# Nanobody variants against the methyltransferase TrmO

The target is bacterial tRNA (N6-threonylcarbamoyladenosine(37)-N6)-methyltransferase TrmO: MIKFSEIGKAMTEFESVDGVPLQGYGISDSRGTIVLFDDYAEGLQDIEGFSHLYLLFHLHRSNNHSLKVKPFLDTQERGVFATRSPRRPNPLGLTIVQLERREGNVLHVRGLDLLNGTPIIDIKPYIQAFDNVQGTRDGWYLQGMNPHQTLSDERFK

The starting binder is a 123-residue nanobody: EVQLVESGGGLVQPGRSLTLSCAASGFTISSYNVGWYRQAPGKQRELVAAIVLGGTRYADSVKGRFTISRDNAKNSIYLQMNSLRPEDTALYYCAIAPIYRSGGPEDGDLVDWGQGTQVTVSS

This is the structural model for those sequences.
Amino acid sequence: MIKFSEIGKAMTEFESVDGVPLQGYGISDSRGTIVLFDDYAEGLQDIEGFSHLYLLFHLHRSNNHSLKVKPFLDTQERGVFATRSPRRPNPLGLTIVQLERREGNVLHVRGLDLLNGTPIIDIKPYIQAFDNVQGTRDGWYLQGMNPHQTLSDERFK
Amino acid sequence: EVQLVESGGGLVQPGRSLTLSCAASGFTISSYNVGWYRQAPGKQRELVAAIVLGGTRYADSVKGRFTISRDNAKNSIYLQMNSLRPEDTALYYCAIAPIYRSGGPEDGDLVDWGQGTQVTVSS
Repeated sequence: MIKFSEIGKAMTEFESVDGVPLQGYGISDSRGTIVLFDDYAEGLQDIEGFSHLYLLFHLHRSNNHSLKVKPFLDTQERGVFATRSPRRPNPLGLTIVQLERREGNVLHVRGLDLLNGTPIIDIKPYIQAFDNVQGTRDGWYLQGMNPHQTLSDERFK
Repeated sequence: EVQLVESGGGLVQPGRSLTLSCAASGFTISSYNVGWYRQAPGKQRELVAAIVLGGTRYADSVKGRFTISRDNAKNSIYLQMNSLRPEDTALYYCAIAPIYRSGGPEDGDLVDWGQGTQVTVSS
């Protein structure tokens, strides 16, 4: 068994409901905070030098899993690792947020679309020299799009 | 205040056409994946057609007969249904989903559904 510790929580306006708030891809300005538990706050030293951070978080509403899933709005089953489905063996999510400022153990961020109270497992800086991969293919996600267009997540710009 | 309202269903003879509409209010559909599902009595809800970032998708049973379209200026989604057959009889639902990088569209976690419009194809 692999164990991880929750190091903090995402605090947002998004509550748990059926039909979760309809916030489209283009609503990239959603603000919230990442509140670290006091035991981990020393780990934030120097964090303000980075504009963008990866969040690893727990998809805590997932209670089952499958190695094959049929994505919503799709006609085909996909392997779960070729998807971002929460119905995966380890219900972990990964996202990138923009850091606006730090106040002690609290990070004020943009592009946070997580449910309020989502457990945060880890934080890592986004480093453009390492992480900005060019010339990618997006598989079944973007089949049929104009190959000269690059899809971008506006929450990161 | 966020609503999806389907319309355009009805009773039609086989071989005829219908156009379904879904009007969205309280948000702008241009940033969403959109689609139509249907549910016949005693059956599971099934995808009919979708517009996603990668293009359009159709169930095999409707390819060549149905066309999904979107009008962002009218904030509306359409399903043109031609050459209707009795097996197309179902309650048709408009659906939209945000494009989430952390919880993809595959299991409907962030889906909003309309109330549905009935299509009945009977001779």

The site on the target is mostly loops. They present hydrophobic side chains (F72, L73, L114, F156) among charged ones (D74, R84, D113, R155), with F57 and T95 contributed by strands. Numbering runs sequentially along each chain rather than by an antibody scheme.

All structures and binding effects here are computed, not measured. Each trial mutates the template, meaning the best binder so far.

## Trial 1: F27→M + A97→W + L110→W

F27 lies in the binder's CDR1, and A97 and L110 in CDR3. The starting design has no reliable pose, so its contacts are unknown. The mutant complex is likely looser than the template's. It cannot be placed reliably either, leaving the loss unexplained.

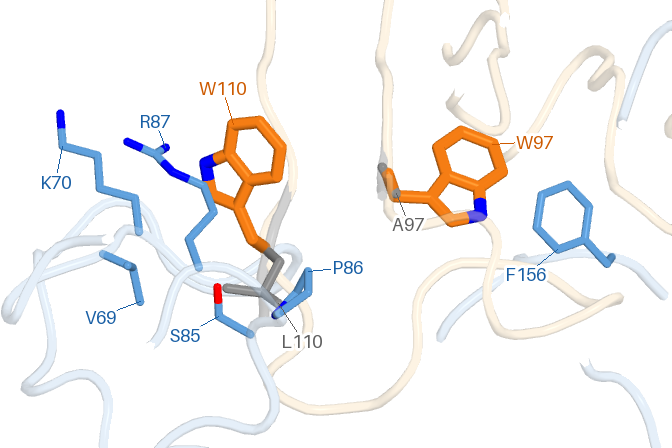
A97→W and L110→W near target K70, P86, R87 and F156, with old side chains gray, new ones orange and target residues blue. Only one of the repeated predictions is pictured each time, with dashes for its possible hydrogen bonds; the text goes by what most predictions agree on, which may be fewer bonds.

## Trial 2: A50→K

A small CDR2 side chain becomes long and positive. Predicted affinity decreases relative to the template. Lysine may be hard to accommodate here, but there is no dependable structure to check.

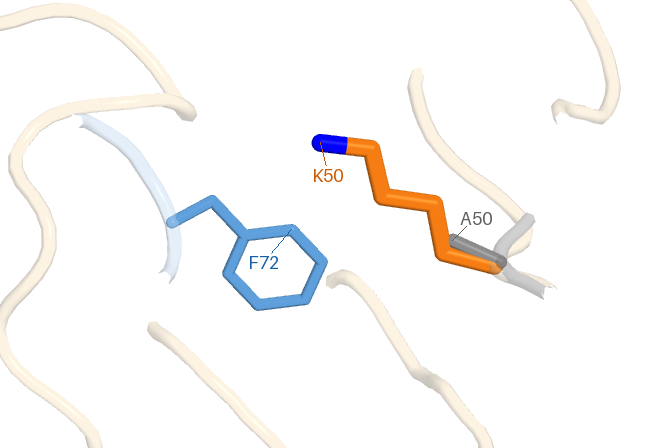
A50→K with target F72.

## Trial 3: A97→F

This CDR3 alanine gains an aromatic ring. Carrying it, the binder is expected to interact more weakly than the template. The pose remains uncertain, though both losing variants at 97 are consistent with limited room there.

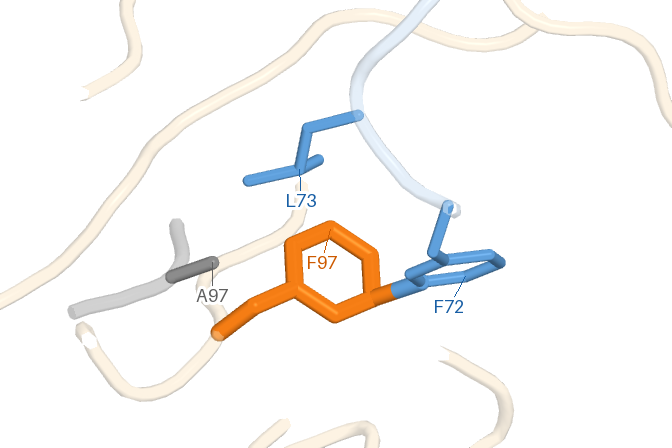
A97→F with target F72 and L73.

## Trial 4: G54→H + R101→Y

CDR2 gains a histidine, and CDR3 trades a positive charge for an aromatic ring. The complex is likely about as tight as the template's. No trustworthy pose emerges, and neither mutation is kept.

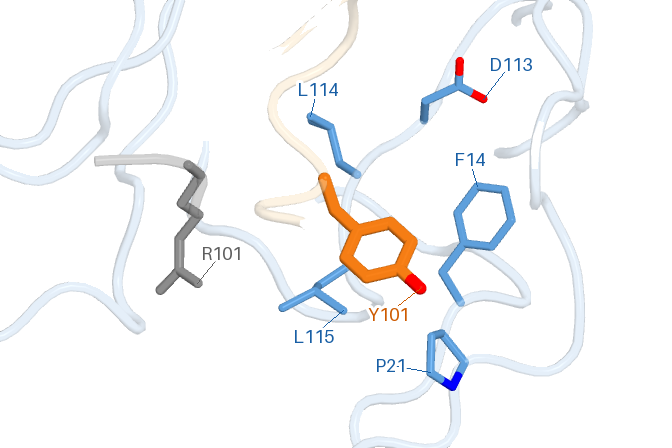
R101→Y with target F14, P21, D113, L114 and L115.

## Trial 5: G35→W + P105→W + D107→I

Large hydrophobic residues enter CDR1 at 35 and CDR3 at 105 and 107. Computed affinity falls below the template's. With the binder's placement unresolved, the cost cannot be traced to any one of them.

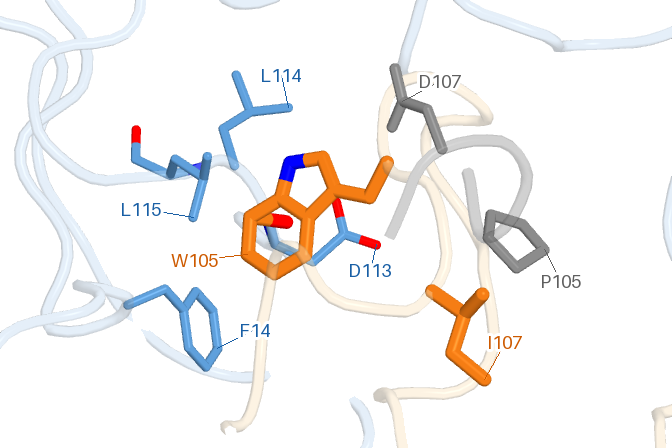
P105→W and D107→I with target F14, D113, L114 and L115.

## Trial 6: P98→N

A rigid CDR3 proline becomes a more flexible, polar asparagine. The modelled interaction roughly matches the template's. The pose is still unclear, and P98 stays.

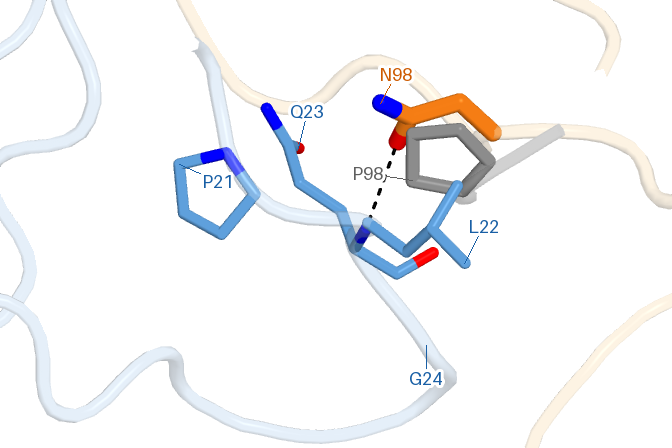
P98→N with target P21, L22, Q23 and G24.

## Trial 7: P105→E

Another CDR3 proline is replaced, here by glutamate. The resulting complex is likely tighter, and this variant becomes the template.

The binder now has a credible pose, yet E105 only grazes target D113, which shares its charge. That contact does not explain the gain. Removing proline may let the loop adopt a better shape, although the substitution to tryptophan in trial 5, alongside other mutations, brought no benefit.

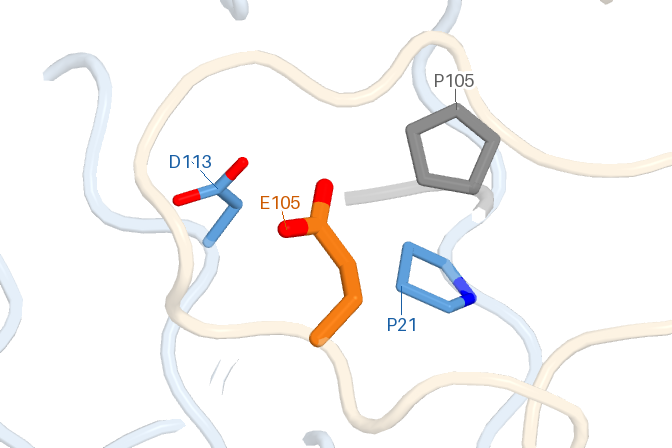
P105→E with target P21 and D113.

## Trial 8: R57→H + G103→Y

R57 in CDR2 forms a salt bridge with target D74, rests against D74 and W140, and hydrogen-bonds to the backbone of L73 and W140. G103 in CDR3 brushes target L59, R84 and P86. Predicted affinity drops against the template.

H57 keeps only faint contact with target L73, D74 and T75. Y103 packs against target L59, L114 and L115 and hydrogen-bonds to the L115 backbone. Losing the arginine's network plausibly outweighs these additions, but the trial does not separate the two mutations.

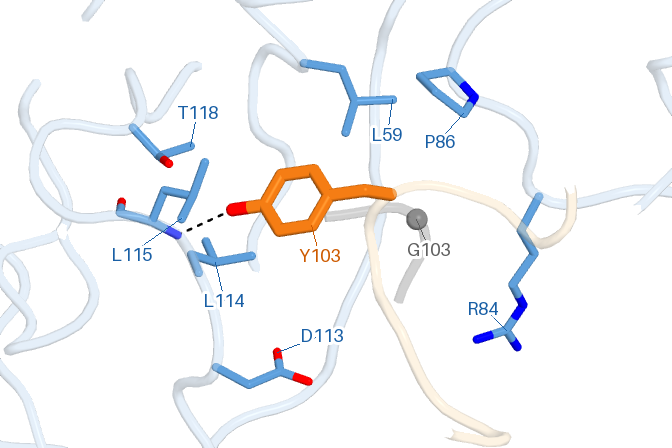
G103→Y with target L59, R84, P86, L114 and L115.

## Trial 9: Y32→W + V34→F

In CDR1, Y32 hydrogen-bonds to the backbone of target L22, and V34 just reaches target L73. With both enlarged, the binder's computed interaction is weaker than the template's.

W32 lies against target L22 and Y25 but loses the hydrogen bond, while F34 still hardly meets L73. The missing bond or the added bulk could be responsible.

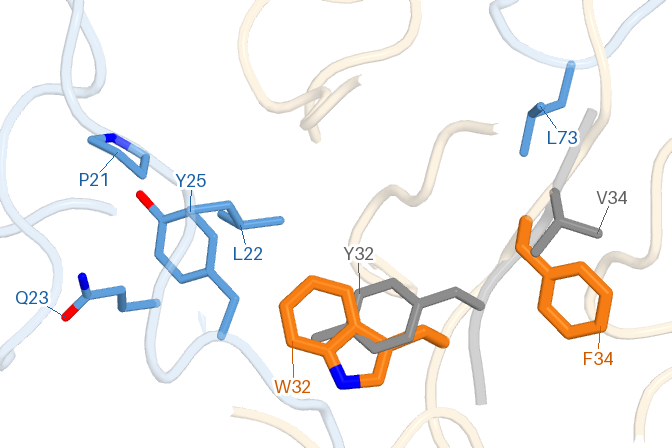
Y32→W and V34→F with target P21, L22, Y25 and L73.

## Trial 10: A50→L + R57→Y

In CDR2, A50 sits against target L73, and R57 pairs with neighbouring D74. The mutant complex is likely far looser than the template's.

It no longer has a reliable pose. Leucine may crowd a spot where alanine fits, and tyrosine cannot supply the salt bridge. Either could contribute.

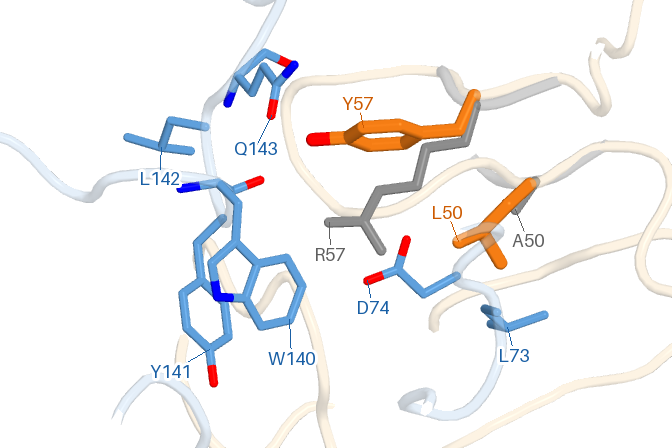
A50→L and R57→Y, overlaid on the template's pose, with target L73, D74 and W140.

## Trial 11: G104→D

G104 in CDR3 makes only glancing contact with target L59. Predicted affinity holds near the template's, and the mutation is not adopted.

D104 hydrogen-bonds to the backbone of target R84 and to Y141, packing against both. Binder A95 and E105 gain contacts with target F72, while binder R57 comes close to the like-charged target R78. That repulsion, or the cost of stripping water from aspartate, may offset the new bonds.

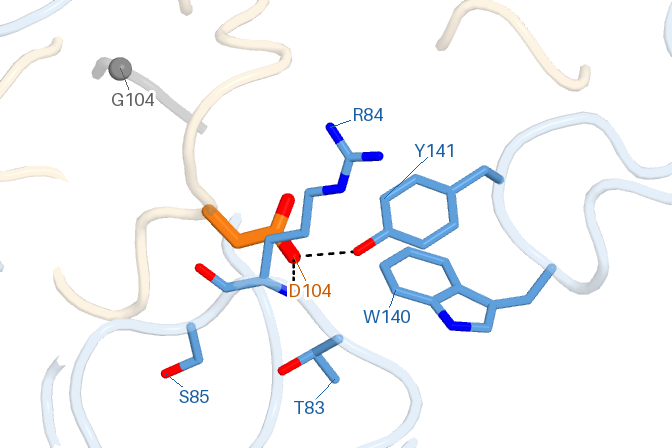
G104→D with target T83, R84, S85 and Y141.

## Trial 12: N33→I + A97→G + S102→D

N33 in CDR1 contacts target L73. In CDR3, A97 meets target F72, and S102 nestles against target F57 and T95. The triple mutant is expected to bind more weakly than the template.

Its pose becomes uncertain. All three mutations alter packing residues, so a poorer fit is plausible, but none can be singled out.

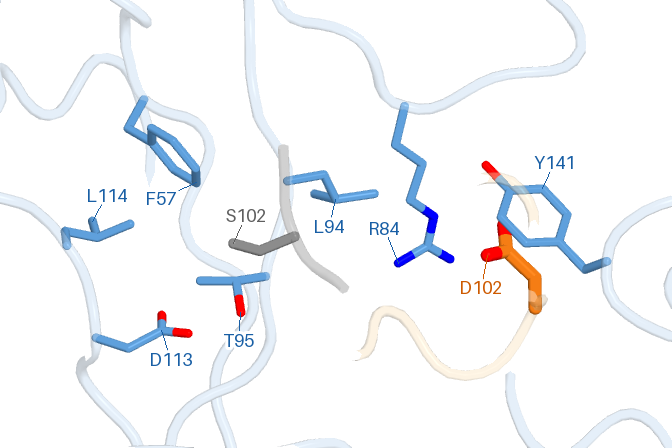
S102→D, overlaid on the template's pose, with target F57, T95 and D113.

## Trial 13: R57→E

This reverses the charge of the CDR2 residue that pairs with target D74. The complex is likely much looser than the template's.

No dependable pose remains. Glutamate would probably repel D74, and its side chain cannot donate arginine's hydrogen bonds to the target backbone. This single mutation supports the idea that losing R57 also hurt in trials 8 and 10.

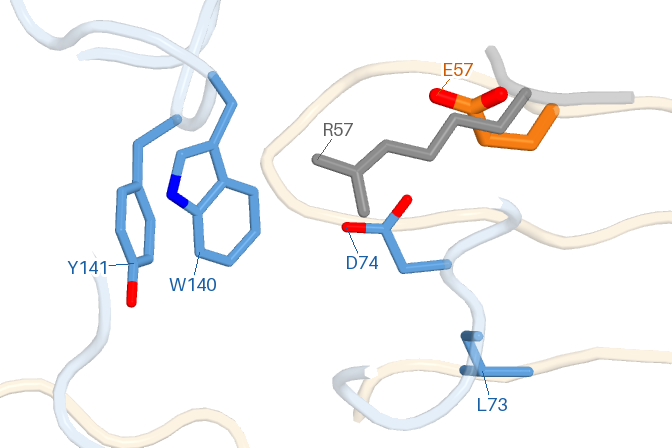
R57→E with target L73, D74, W140 and Y141.

## Trial 14: Y100→N

Y100 in CDR3 has no persistent contact with the target. Computed affinity is essentially maintained, so the template stands.

N100 packs against and hydrogen-bonds to target Y25, and binder Y32 and I96 gain contact with target P21. Why these additions bring no clear benefit is not apparent.

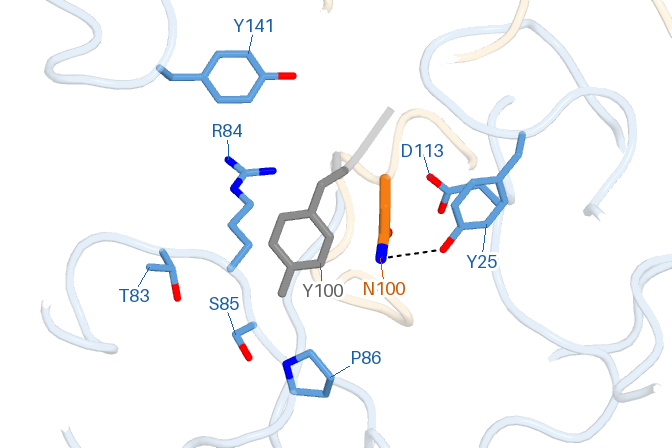
Y100→N with target Y25, R84, P86 and D113.

## Trial 15: Y100→R + D107→E

In CDR3, Y100 lacks a steady partner, while D107 rests on target P86. Carrying both mutations, the binder has a stronger predicted interaction and becomes the template.

R100 lies against target Y25 and hydrogen-bonds to the backbone of target D113. E107 contacts target F72, and binder E105 now meets target R61 and L115. The reach of arginine and glutamate may seat the loop better, though their individual contributions are unknown.

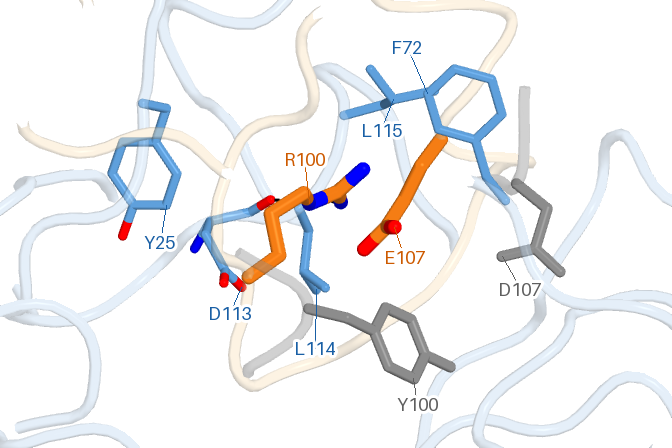
Y100→R and D107→E with target Y25, F72, D113 and L115.

## Trial 16: T56→D + G103→Y + G104→D

T56 in CDR2 skims target Q143. In CDR3, G103 lightly touches target R84, and G104 target L59 and P86. The mutant complex is likely far tighter than the template's, and all three mutations are kept.

D56 forms a salt bridge with target R155, and Y103 packs among target F57, L59 and L114. D104 hydrogen-bonds to target Y141 and the backbone of R84 and S85. The pose shifts: binder I51 reaches target F156, binder L53 reaches target T150, and framework R70 bonds to the target's R155 backbone. Binder E105 loses its packing against target R61 and L115.

Replacing marginal contacts with complementary charge, hydrophobic packing and hydrogen bonds probably explains the gain. No single mutation earns the credit, since on an earlier template D104 alone was neutral and Y103 belonged to a losing pair.

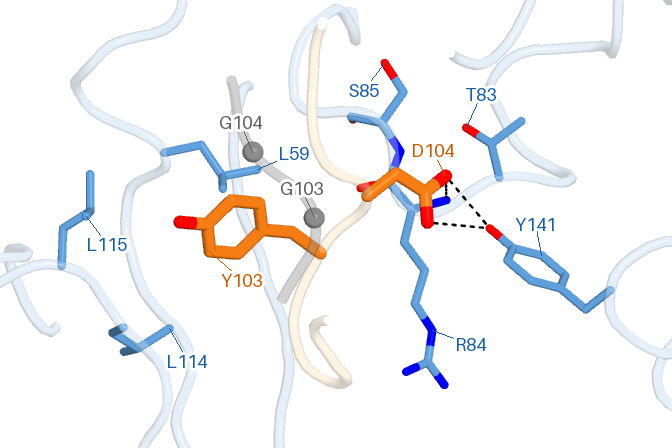
G103→Y and G104→D with target L59, R84, S85, L114 and Y141.

## The resulting design

The best binder comes from trial 16: EVQLVESGGGLVQPGRSLTLSCAASGFTISSYNVGWYRQAPGKQRELVAAIVLGGDRYADSVKGRFTISRDNAKNSIYLQMNSLRPEDTALYYCAIAPIRRSYDEEEGDLVDWGQGTQVTVSS

It carries T56→D + Y100→R + G103→Y + G104→D + P105→E + D107→E. Its interface is modelled with confidence, and its predicted binding is far stronger than the starting design's.

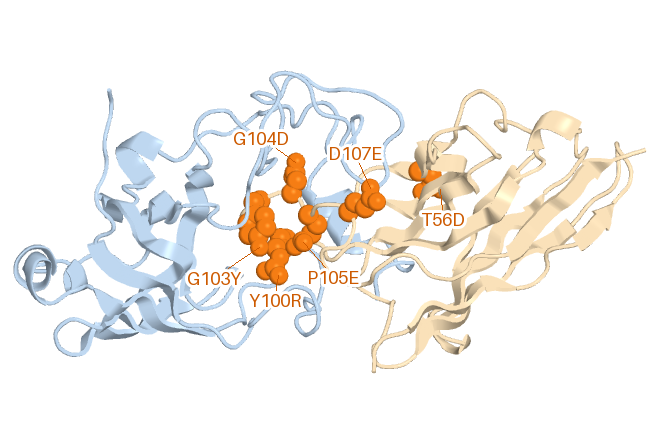
The final complex, with the target pale blue, the binder pale orange and side chains that differ from the start as orange spheres.

## What this target wants from a binder

The predictions favor arginine at binder position 57, opposite target D74. Every variant replacing it fares worse, and charge reversal alone is very costly. Beside it, the best design pairs an acidic D56 with target R155.

CDR3 carries much of the modelled interface. Binder R100, R101 and S102 hydrogen-bond to target D113, aromatic Y103 covers the target's F57, L59 and L114 patch, and D104 engages the target's R84–S85 backbone and Y141. Binder E106 pairs with target R87. Glutamate is preferred to proline at 105, perhaps for loop shape. The choices at 56, 100, 103, 104 and 107 are supported only in combination.

Around target F72 and L73, which also meet framework Y37, the predictions favor keeping alanine at binder positions 50 and 97. They argue against larger side chains there and against enlarging 32 and 34 together. Extra contacts alone do not guarantee better predicted binding.